# Reading a minibinder interface through its mutations

The starting design is a 92-residue minibinder that lies against a putative sensory box histidine kinase/response regulator from Rickettsiella.

Target: MRKIARLFCPPFSFKQEKHIQRKEVFPKYSILLAEDNLLVAHAIKNLLEPQGYRVAAVEDGVKALTYLKSYMYDWALLDIVLPEVDGIDLVHNYRDWEKETNKSYLPIFGLTGYPFKSMERICKEAGMDFLFEKPFKIDDLKIIEDFLK

Starting design: MEAILTIFENPEDNLETLQIKVEGIEITIEIYQDEDGKGWIYAEIEIKDEDGNTIPYFKTKPVDFKNEDDPKVEELLKKVFEKALKAIKENQ

Co-folded model of the target and the binder:
């Protein structure tokens, strides 16, 4: 307690200090969602956030790639079809960068509204770990969680 | 600069979480410490983007310590502070 308060001294002063009894503590997972349809993105956030996930939603492949390279996500869910850079090219670029920089492997899952089987092999070869069909459902999250075990 | 500190206490699990809000960023420090003084410490820094997303700017893995004076605790907190100052500068 007192040790930590000295970390920000002298440049920090605490304007306010609150003490709260906390019922439980659980880990927070940070997820990048790349989806250009705002209604779909909102639905997915509403499904994930109550389950303890922190979701950053981005609307295009360039922003998605920038965020994945810049910040520390636990996994990502990427629409195959995105403006600027599509999901397949995004993952291919990220996997090359991951190797070149010796970064830890990031689990990446795809999301598609197109015929599933025609896309599955292409997405896996690009570096996606699994491909889901839209709409994204709670059962799909359970598959992700089992996959990451 | 001025910060808001919130301390979340869970004495049943020997857990304490410090949440520090300063200059548009949020620092979370979680500490587990048993009766012998052993424990682990974890920290993260979150920022907000222009769309209101919470962004994981920096995270540590939990670091085990023997007591409050273990150099690993000070080393982790010093690194977190340095990263927090960097995040504040970038947010300006």
């Amino acid at each position: 307690m007192r040790k930590i308060a000295r970390l920000f001294c002298p440049p920090f002063s605490f304007k306010q200090e609150k003490h709260i009894q906390r019922k439980e503590v659980f880990p927070k997972y940070s997820i990048l969602l790349a989806e250009d349809n705002l209604l779909v993105a909102h639905a997915i956030k509403n499904l994930l956030e109550p389950q303890g996930y922190r979701v950053a939603a981005v609307e295009d492949g360039v922003k998605a790639l920038t965020y994945l390279k810049s910040y520390m996500y636990d996994w990502a869910l990427l629409d195959i079809v995105l403006p600027e850079v599509d999901g397949i090219d995004l993952v291919h670029n990220y996997r090359d960068w991951e190797k070149e920089t010796n970064k830890s492997y990031l689990p990446i899952f795809g999301l598609t509204g197109y015929p599933f089987k025609s896309m599955e092999r292409i997405c896996k070869e690009a570096g996606m770990d699994f491909l889901f069909e839209k709409p994204f459902k709670i059962d799909d999250l359970k598959i992700i969680e089992d996959f990451l075990k | 600069m001025e910060a808001i500190l919130t301390i979340f206490e869970n004495p049943e699990d020997n857990l304490e979480t410090l949440q520090i809000k300063v200059e548009g960023i949020e620092i979370t420090i979680e500490i587990y410490q048993d009766e012998d003084g052993k424990g682990w410490i974890y920290a993260e820094i979150e920022i907000k983007d222009e769309d209101g997303n919470t962004i994981p700017y920096f995270k540590t893995k939990p670091v085990d310590f023997k007591n409050e004076d273990d150099p690993k605790v000070e080393e982790l907190l010093k690194k977190v502070f340095e990263k927090a100052l960097k995040a504040i500068k970038e947010n300006q």

The binder's first strand pairs with target residues S13 to R22 through backbone hydrogen bonds. Side chains from its second strand and helix meet target F8, F12 and F14, while its fifth strand crosses a patch that includes target R54, Y67, Y71 and M72.

Every structure and outcome here reflects a computed view of the interface rather than a laboratory measurement. Mutations are always in the binder, and each candidate is made from and compared with the current lead, initially the starting design.

## P56D

Q: Binder P56, in the fifth strand, nestles among target S30, Y71, M72 and Y73 and shares a backbone hydrogen bond with M72. What does aspartate do here?

A: It is predicted to impair binding severely and is not kept. The binder can no longer be placed reliably. A charge is probably costly in this largely nonpolar niche.

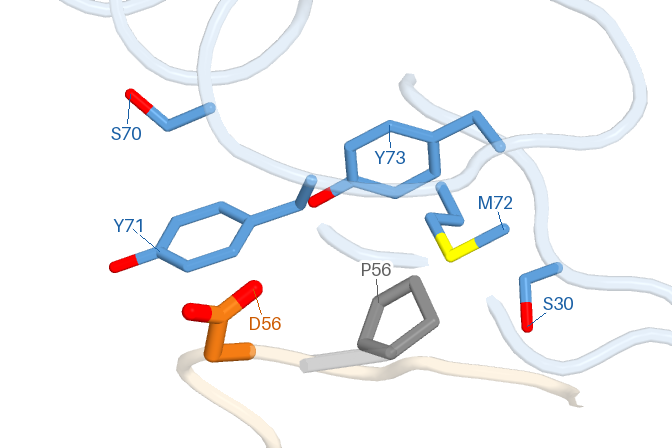
P56D laid onto the earlier pose, with the old side chain gray, the new one orange, and target S30, Y71, M72 and Y73 blue. Throughout, dashed lines are the polar contacts of just the one model drawn; some don't hold up in repeat predictions, and the text doesn't count them.

## P56Q

Q: How does uncharged glutamine fare in the same niche beside target Y71 and M72?

A: This candidate is predicted to bind more weakly and is dropped. Its placement is also uncertain. Charge seems only part of the problem: proline's compact ring and restricted backbone may both matter.

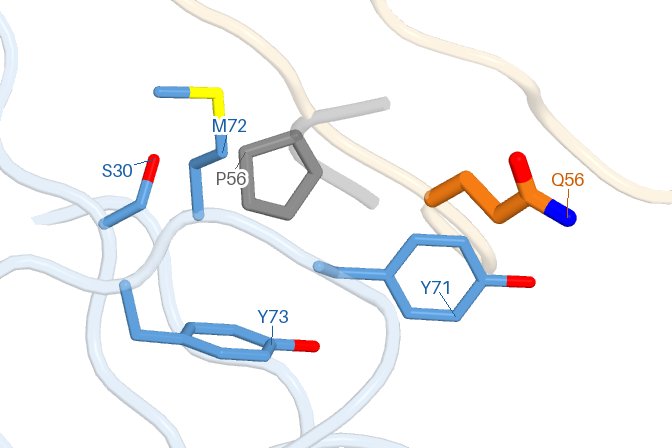
P56Q laid onto the earlier pose, beside target S30, Y71, M72 and Y73.

## E50V and E68D

Q: In the binder's loops, E50 forms a salt bridge with target K63, and E68 rests against target K3. What if the first becomes valine and the second aspartate?

A: The pair is predicted to destabilize the complex and is discarded. No dependable arrangement emerges. Removing the charge facing K63 could contribute, but the two effects cannot be separated.

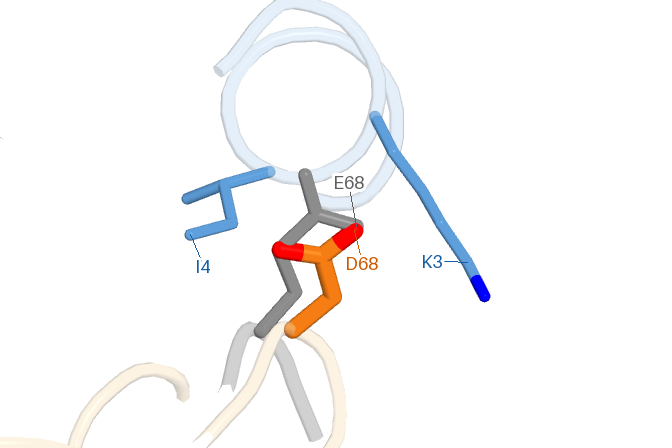
E68D near target K3 and I4.

## V22L

Q: Binder V22, in the second strand, touches target F12. How does the larger leucine compare?

A: It is predicted to be neutral, so valine stays. Leucine still meets F12, while first-strand contacts are both gained and lost. Either aliphatic side chain appears to suit this aromatic neighbour.

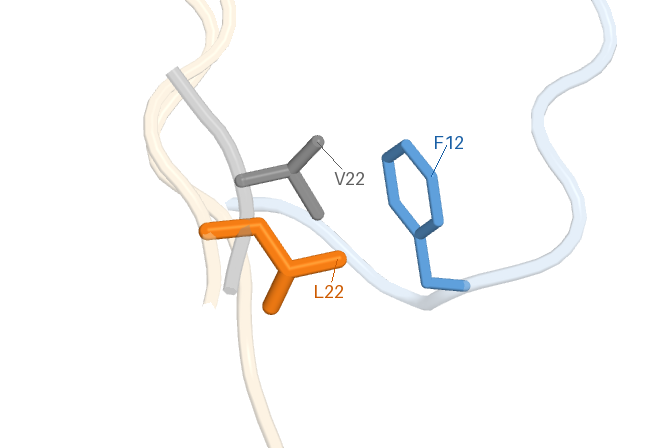
V22L beside target F12.

## E44D and E68N

Q: Binder E44, in the fourth strand, makes a salt bridge with target R54, and loop residue E68 contacts target K3. What follows from aspartate and asparagine, respectively?

A: Predicted binding is essentially unchanged, and neither is adopted. The shorter D44 has no lasting target contact, and N68 meets target I4. The lost bridge may be dispensable because binder E46 also pairs with R54.

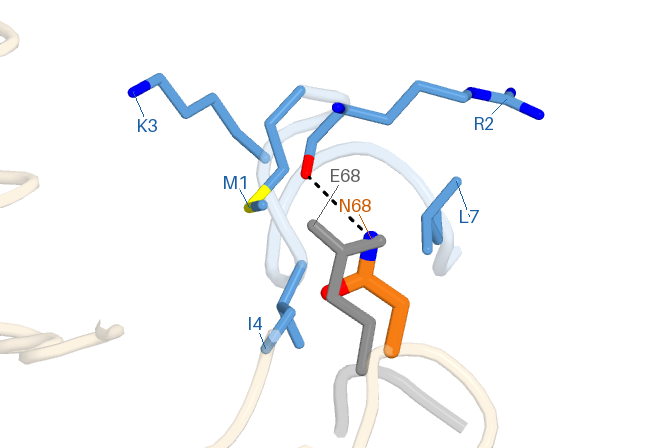
E68N with target M1, R2, K3, I4 and L7.

## N53L

Q: Binder N53, in the fifth strand, lies against target A56 and hydrogen-bonds to the backbone of A57. What happens with leucine?

A: The mutation is predicted to be deleterious and is left behind. The binder's position becomes unclear. Leucine is similar in size but lacks the side-chain amide, so losing that hydrogen bond is a plausible cause.

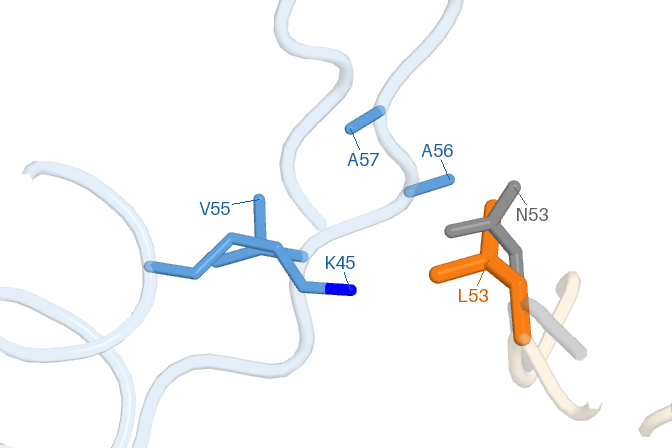
N53L laid onto the earlier pose, near target K45, V55, A56 and A57.

## F8L and I47H

Q: Binder F8, in the first strand, contacts target I20 and R22, while I47, in the fourth, grazes target Y71. What do leucine and histidine bring?

A: Together they are predicted to destabilize the complex greatly, and both are dropped. With no trustworthy placement, the cause stays open: it could be the lost aromatic surface, a polar ring at position 47, or both.

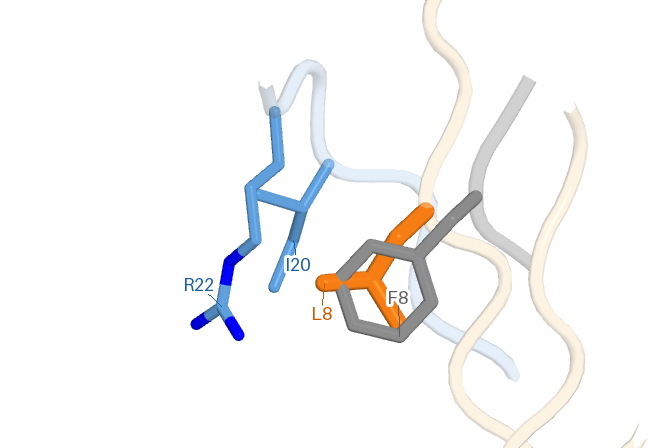
F8L beside target I20 and R22.

## E2K

Q: Binder E2, in the first strand, leans against target K15. What does reversing its charge do?

A: The reversal is predicted to be neutral and is not retained. Lysine only brushes target F14 and K15, and binder L5 shifts a backbone hydrogen bond from target Q16 to E17. The charge at position 2 apparently matters little.

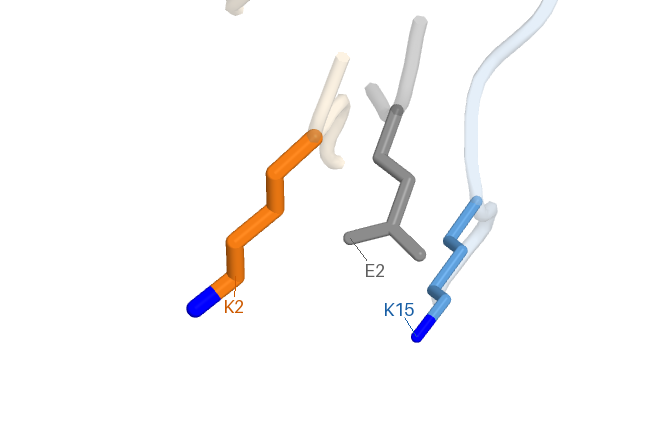
E2K near target K15, with the old binder laid onto the new pose.

## E16F and I47V

Q: Binder E16, in the second strand, touches target M1, and I47 skims target Y71. How do phenylalanine and valine fare?

A: They are predicted to impair binding, so the current lead stands. The complex is too uncertain for contacts to explain why. Both candidates altering I47 have fared poorly, hinting at a structural role, though neither isolates it.

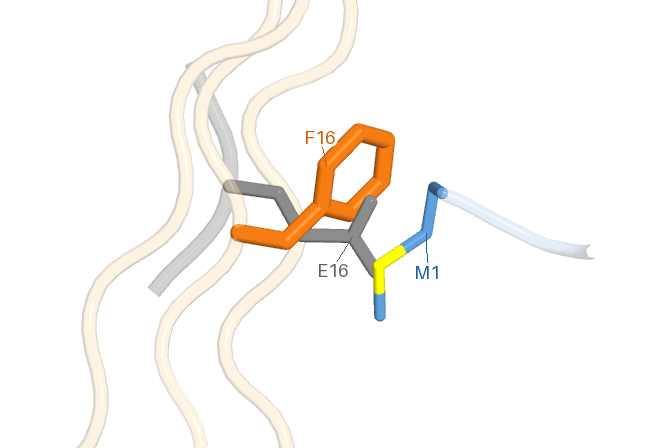
E16F beside target M1.

## T28L and T54P

Q: Binder T28, in the third strand, has no consistent target contact, while T54, in the fifth, touches target R54. What if they become leucine and proline?

A: This candidate is predicted to bind much more tightly and becomes the current lead. L28 reaches target F26, P54 contacts target R54 and V55, and binder K59 gains a hydrogen bond to target S30. Leucine plausibly gives the aromatic ring a nonpolar partner, while proline may steady the backbone. Neither can be credited alone.

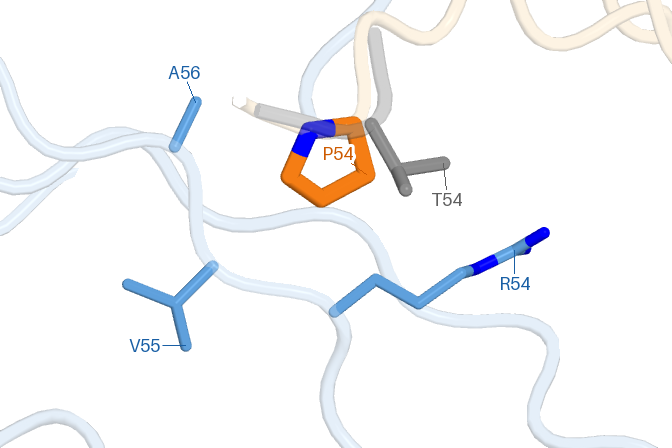
T54P with target R54, V55 and A56.

## F8E and E9Y

Q: Binder F8 now contacts target I20, R22 and F26. Its neighbour E9 hydrogen-bonds to target H19 and Q21 and pairs with the backbone of I20 and R22. What comes of glutamate at 8 and tyrosine at 9?

A: The pair is predicted to be deleterious and is set aside. E8 forms a salt bridge with R22 but loses I20 and F26, while Y9 keeps only the backbone bond to I20. The new charge pair seemingly cannot repay the lost packing and hydrogen bonds.

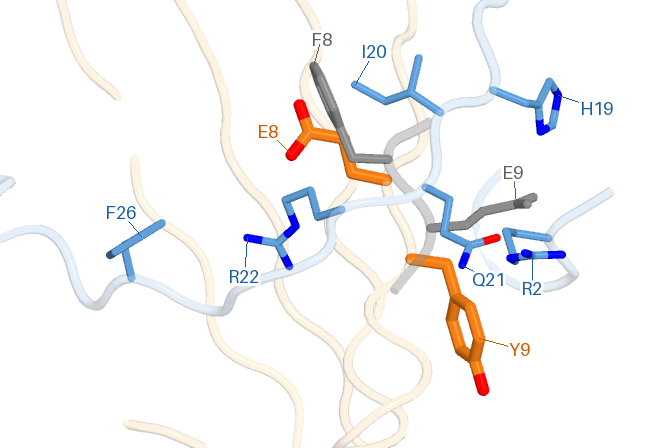
F8E and E9Y with target H19, I20, Q21, R22 and F26.

## I55L

Q: Binder I55, in the fifth strand, sits against target Y67 and Y71. What changes with its isomer, leucine?

A: It is predicted to improve binding and joins the current lead. L55 keeps both tyrosines, while binder P54 gains contact with target A56 and a hydrogen bond from its backbone to target Y73. Moving the side-chain branch away from the backbone may let the strand settle closer.

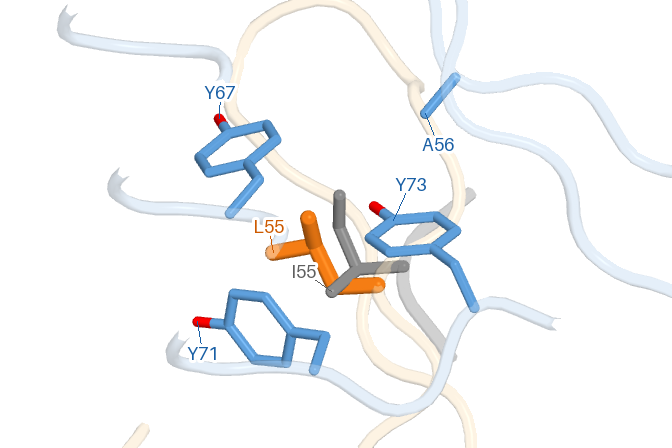
I55L among target A56, Y67, Y71 and Y73.

## F8Y

Q: Binder F8 meets target I20, R22 and F26. What does adding a hydroxyl to its ring do?

A: Tyrosine is predicted to be neutral, and phenylalanine remains. Y8 retains I20 and F26 but not R22, suggesting that the ring's nonpolar contacts are the useful part.

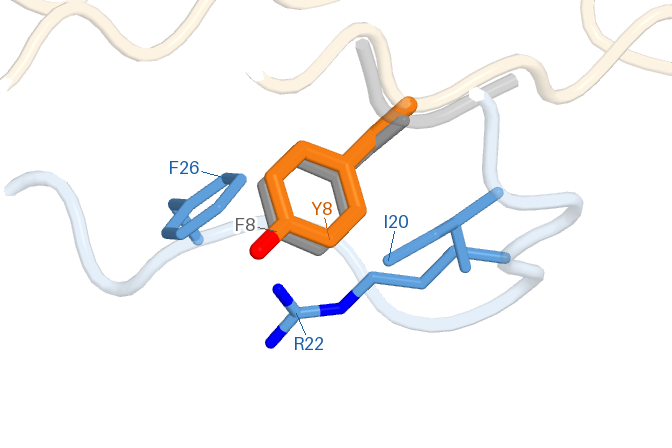
F8Y beside target I20, R22 and F26.

## E16Y and E68A

Q: In the current lead, binder E16 touches target R2, and E68 touches target L7. How do tyrosine and alanine compare?

A: The complex is predicted to be about as stable, and neither is carried forward. Y16 finds no regular partner, and A68 only grazes target K3 and L7. Those glutamate contacts probably contribute little.

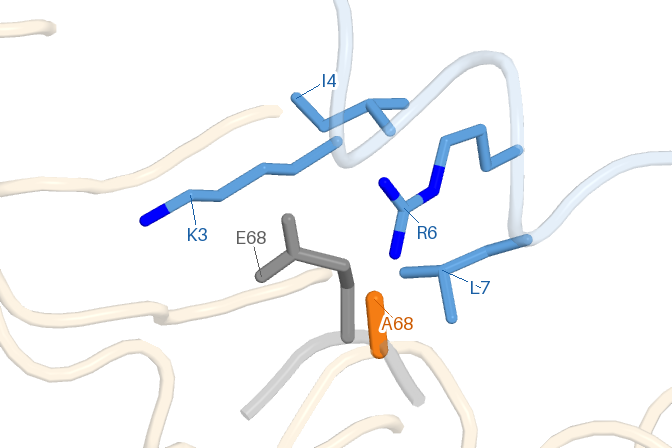
E68A near target K3, I4, R6 and L7.

## P54T and Y57V

Q: Binder P54 contacts target R54, V55 and A56, and its backbone bonds to target Y73. Binder Y57, on the same strand, brushes target Y71 and M72. What if threonine returns at 54 and valine enters at 57?

A: The candidate is predicted to bind far more weakly and is discarded. T54 keeps R54 and the Y73 bond but loses V55 and A56, while V57 rests against Y71. Lost proline packing may contribute, as may removal of the tyrosine.

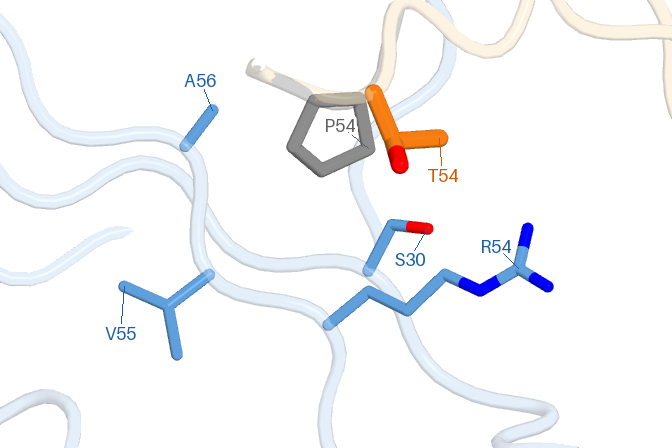
P54T with target S30, R54, V55 and A56.

## A3M

Q: Binder A3, in the first strand, tucks against target F12 and F14 and pairs with the backbone of S13 and K15. What does methionine do there?

A: It is predicted to destabilize the complex, so alanine stays. M3 reaches target P10 but loses F12 and the S13 bond, and backbone pairing shifts farther along the strand. The longer side chain probably disturbs the alignment of the chains.

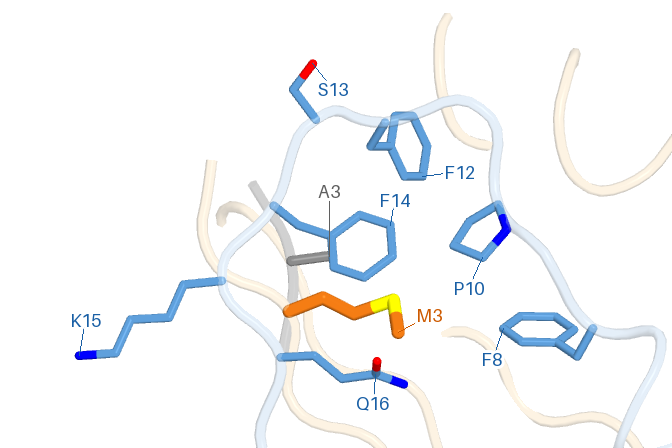
A3M with target P10, F12, S13, F14 and K15.

## Y57R

Q: Binder Y57 makes only glancing contact with target Y71 and M72. What happens when it alone changes, to arginine?

A: This is predicted to be strongly deleterious and is not kept. R57 contacts Y71, but binder D49 loses packing against target Y67, P54 its bond to target Y73, and P56 its contact with target S30. Tyrosine may support the surrounding interface, which would also fit the candidate containing Y57V.

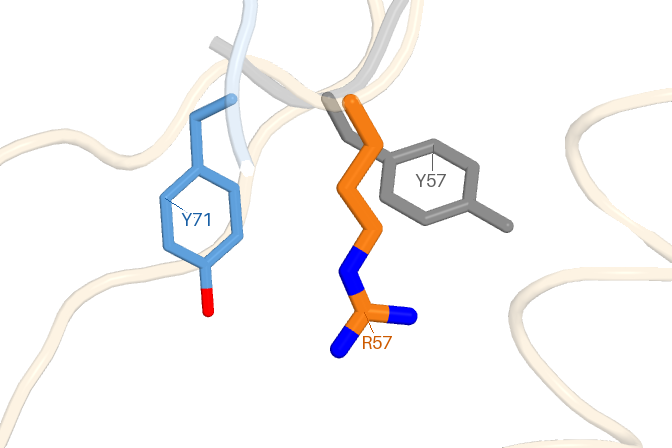
Y57R beside target Y71.

## Y42K

Q: Binder Y42, in the fourth strand, lightly touches target K28. How does lysine fare?

A: It is predicted to be beneficial and enters the current lead. Binder K42 and E30 now lie against target F26, although E30 loses its salt bridge with K28. Binder F8 trades target F26 for V25, and binder E26 gains a salt bridge with target R54. Lysine's flexible hydrocarbon stem may suit the F26 ring, though the wider rearrangement could matter as much.

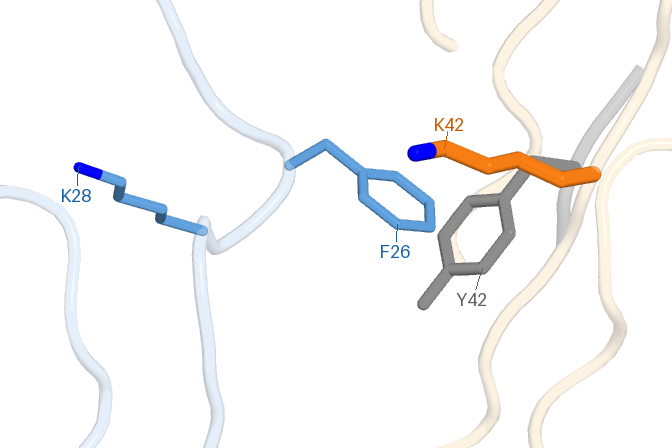
Y42K with target F26 and K28.

## The resulting design

The best design carries T28L, Y42K, T54P and I55L. It is predicted to bind much more tightly than the starting design, and its interface is modelled with confidence.

Final design: MEAILTIFENPEDNLETLQIKVEGIEILIEIYQDEDGKGWIKAEIEIKDEDGNPLPYFKTKPVDFKNEDDPKVEELLKKVFEKALKAIKENQ

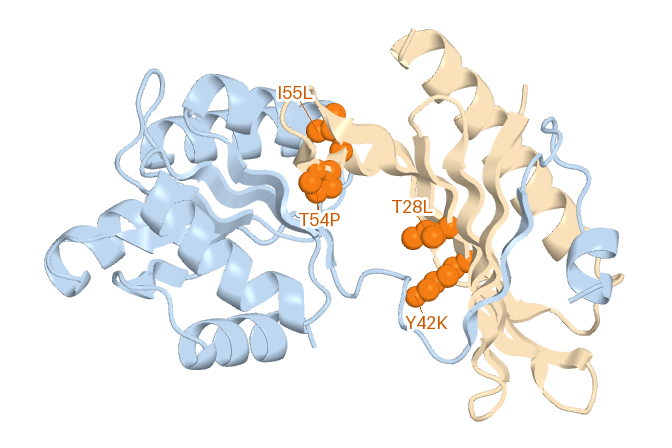
The whole final complex, with the target pale blue, the binder pale orange, and side chains that differ from the start as orange spheres.

## What this target wants from a binder

The predictions favor a closely fitted fifth strand across target R54 to A57 and Y67 to Y73. On the binder, that means a hydrogen-bonding asparagine at 53, proline at 56, leucine at 55 and tyrosine at 57. Proline at 54 also appears favored, although it changes only alongside other mutations.

Along target S13 to R22, they favor backbone pairing with a small residue at binder position 3, and probably an aromatic ring at 8 and a hydrogen-bonding glutamate at 9. Around target F26, the favored design offers aliphatic surface from binder L28 and K42. Target F12 accepts valine or leucine at binder position 22, and positions 2, 16, 44 and 68 tolerate at least some substitutions.

The predictions argue against polar replacements for binder P56, bulk at position 3 and removal of the amide at 53. They also counsel care with binder Y57 and possibly I47, since a residue that hardly meets the target may still hold its neighbours in place.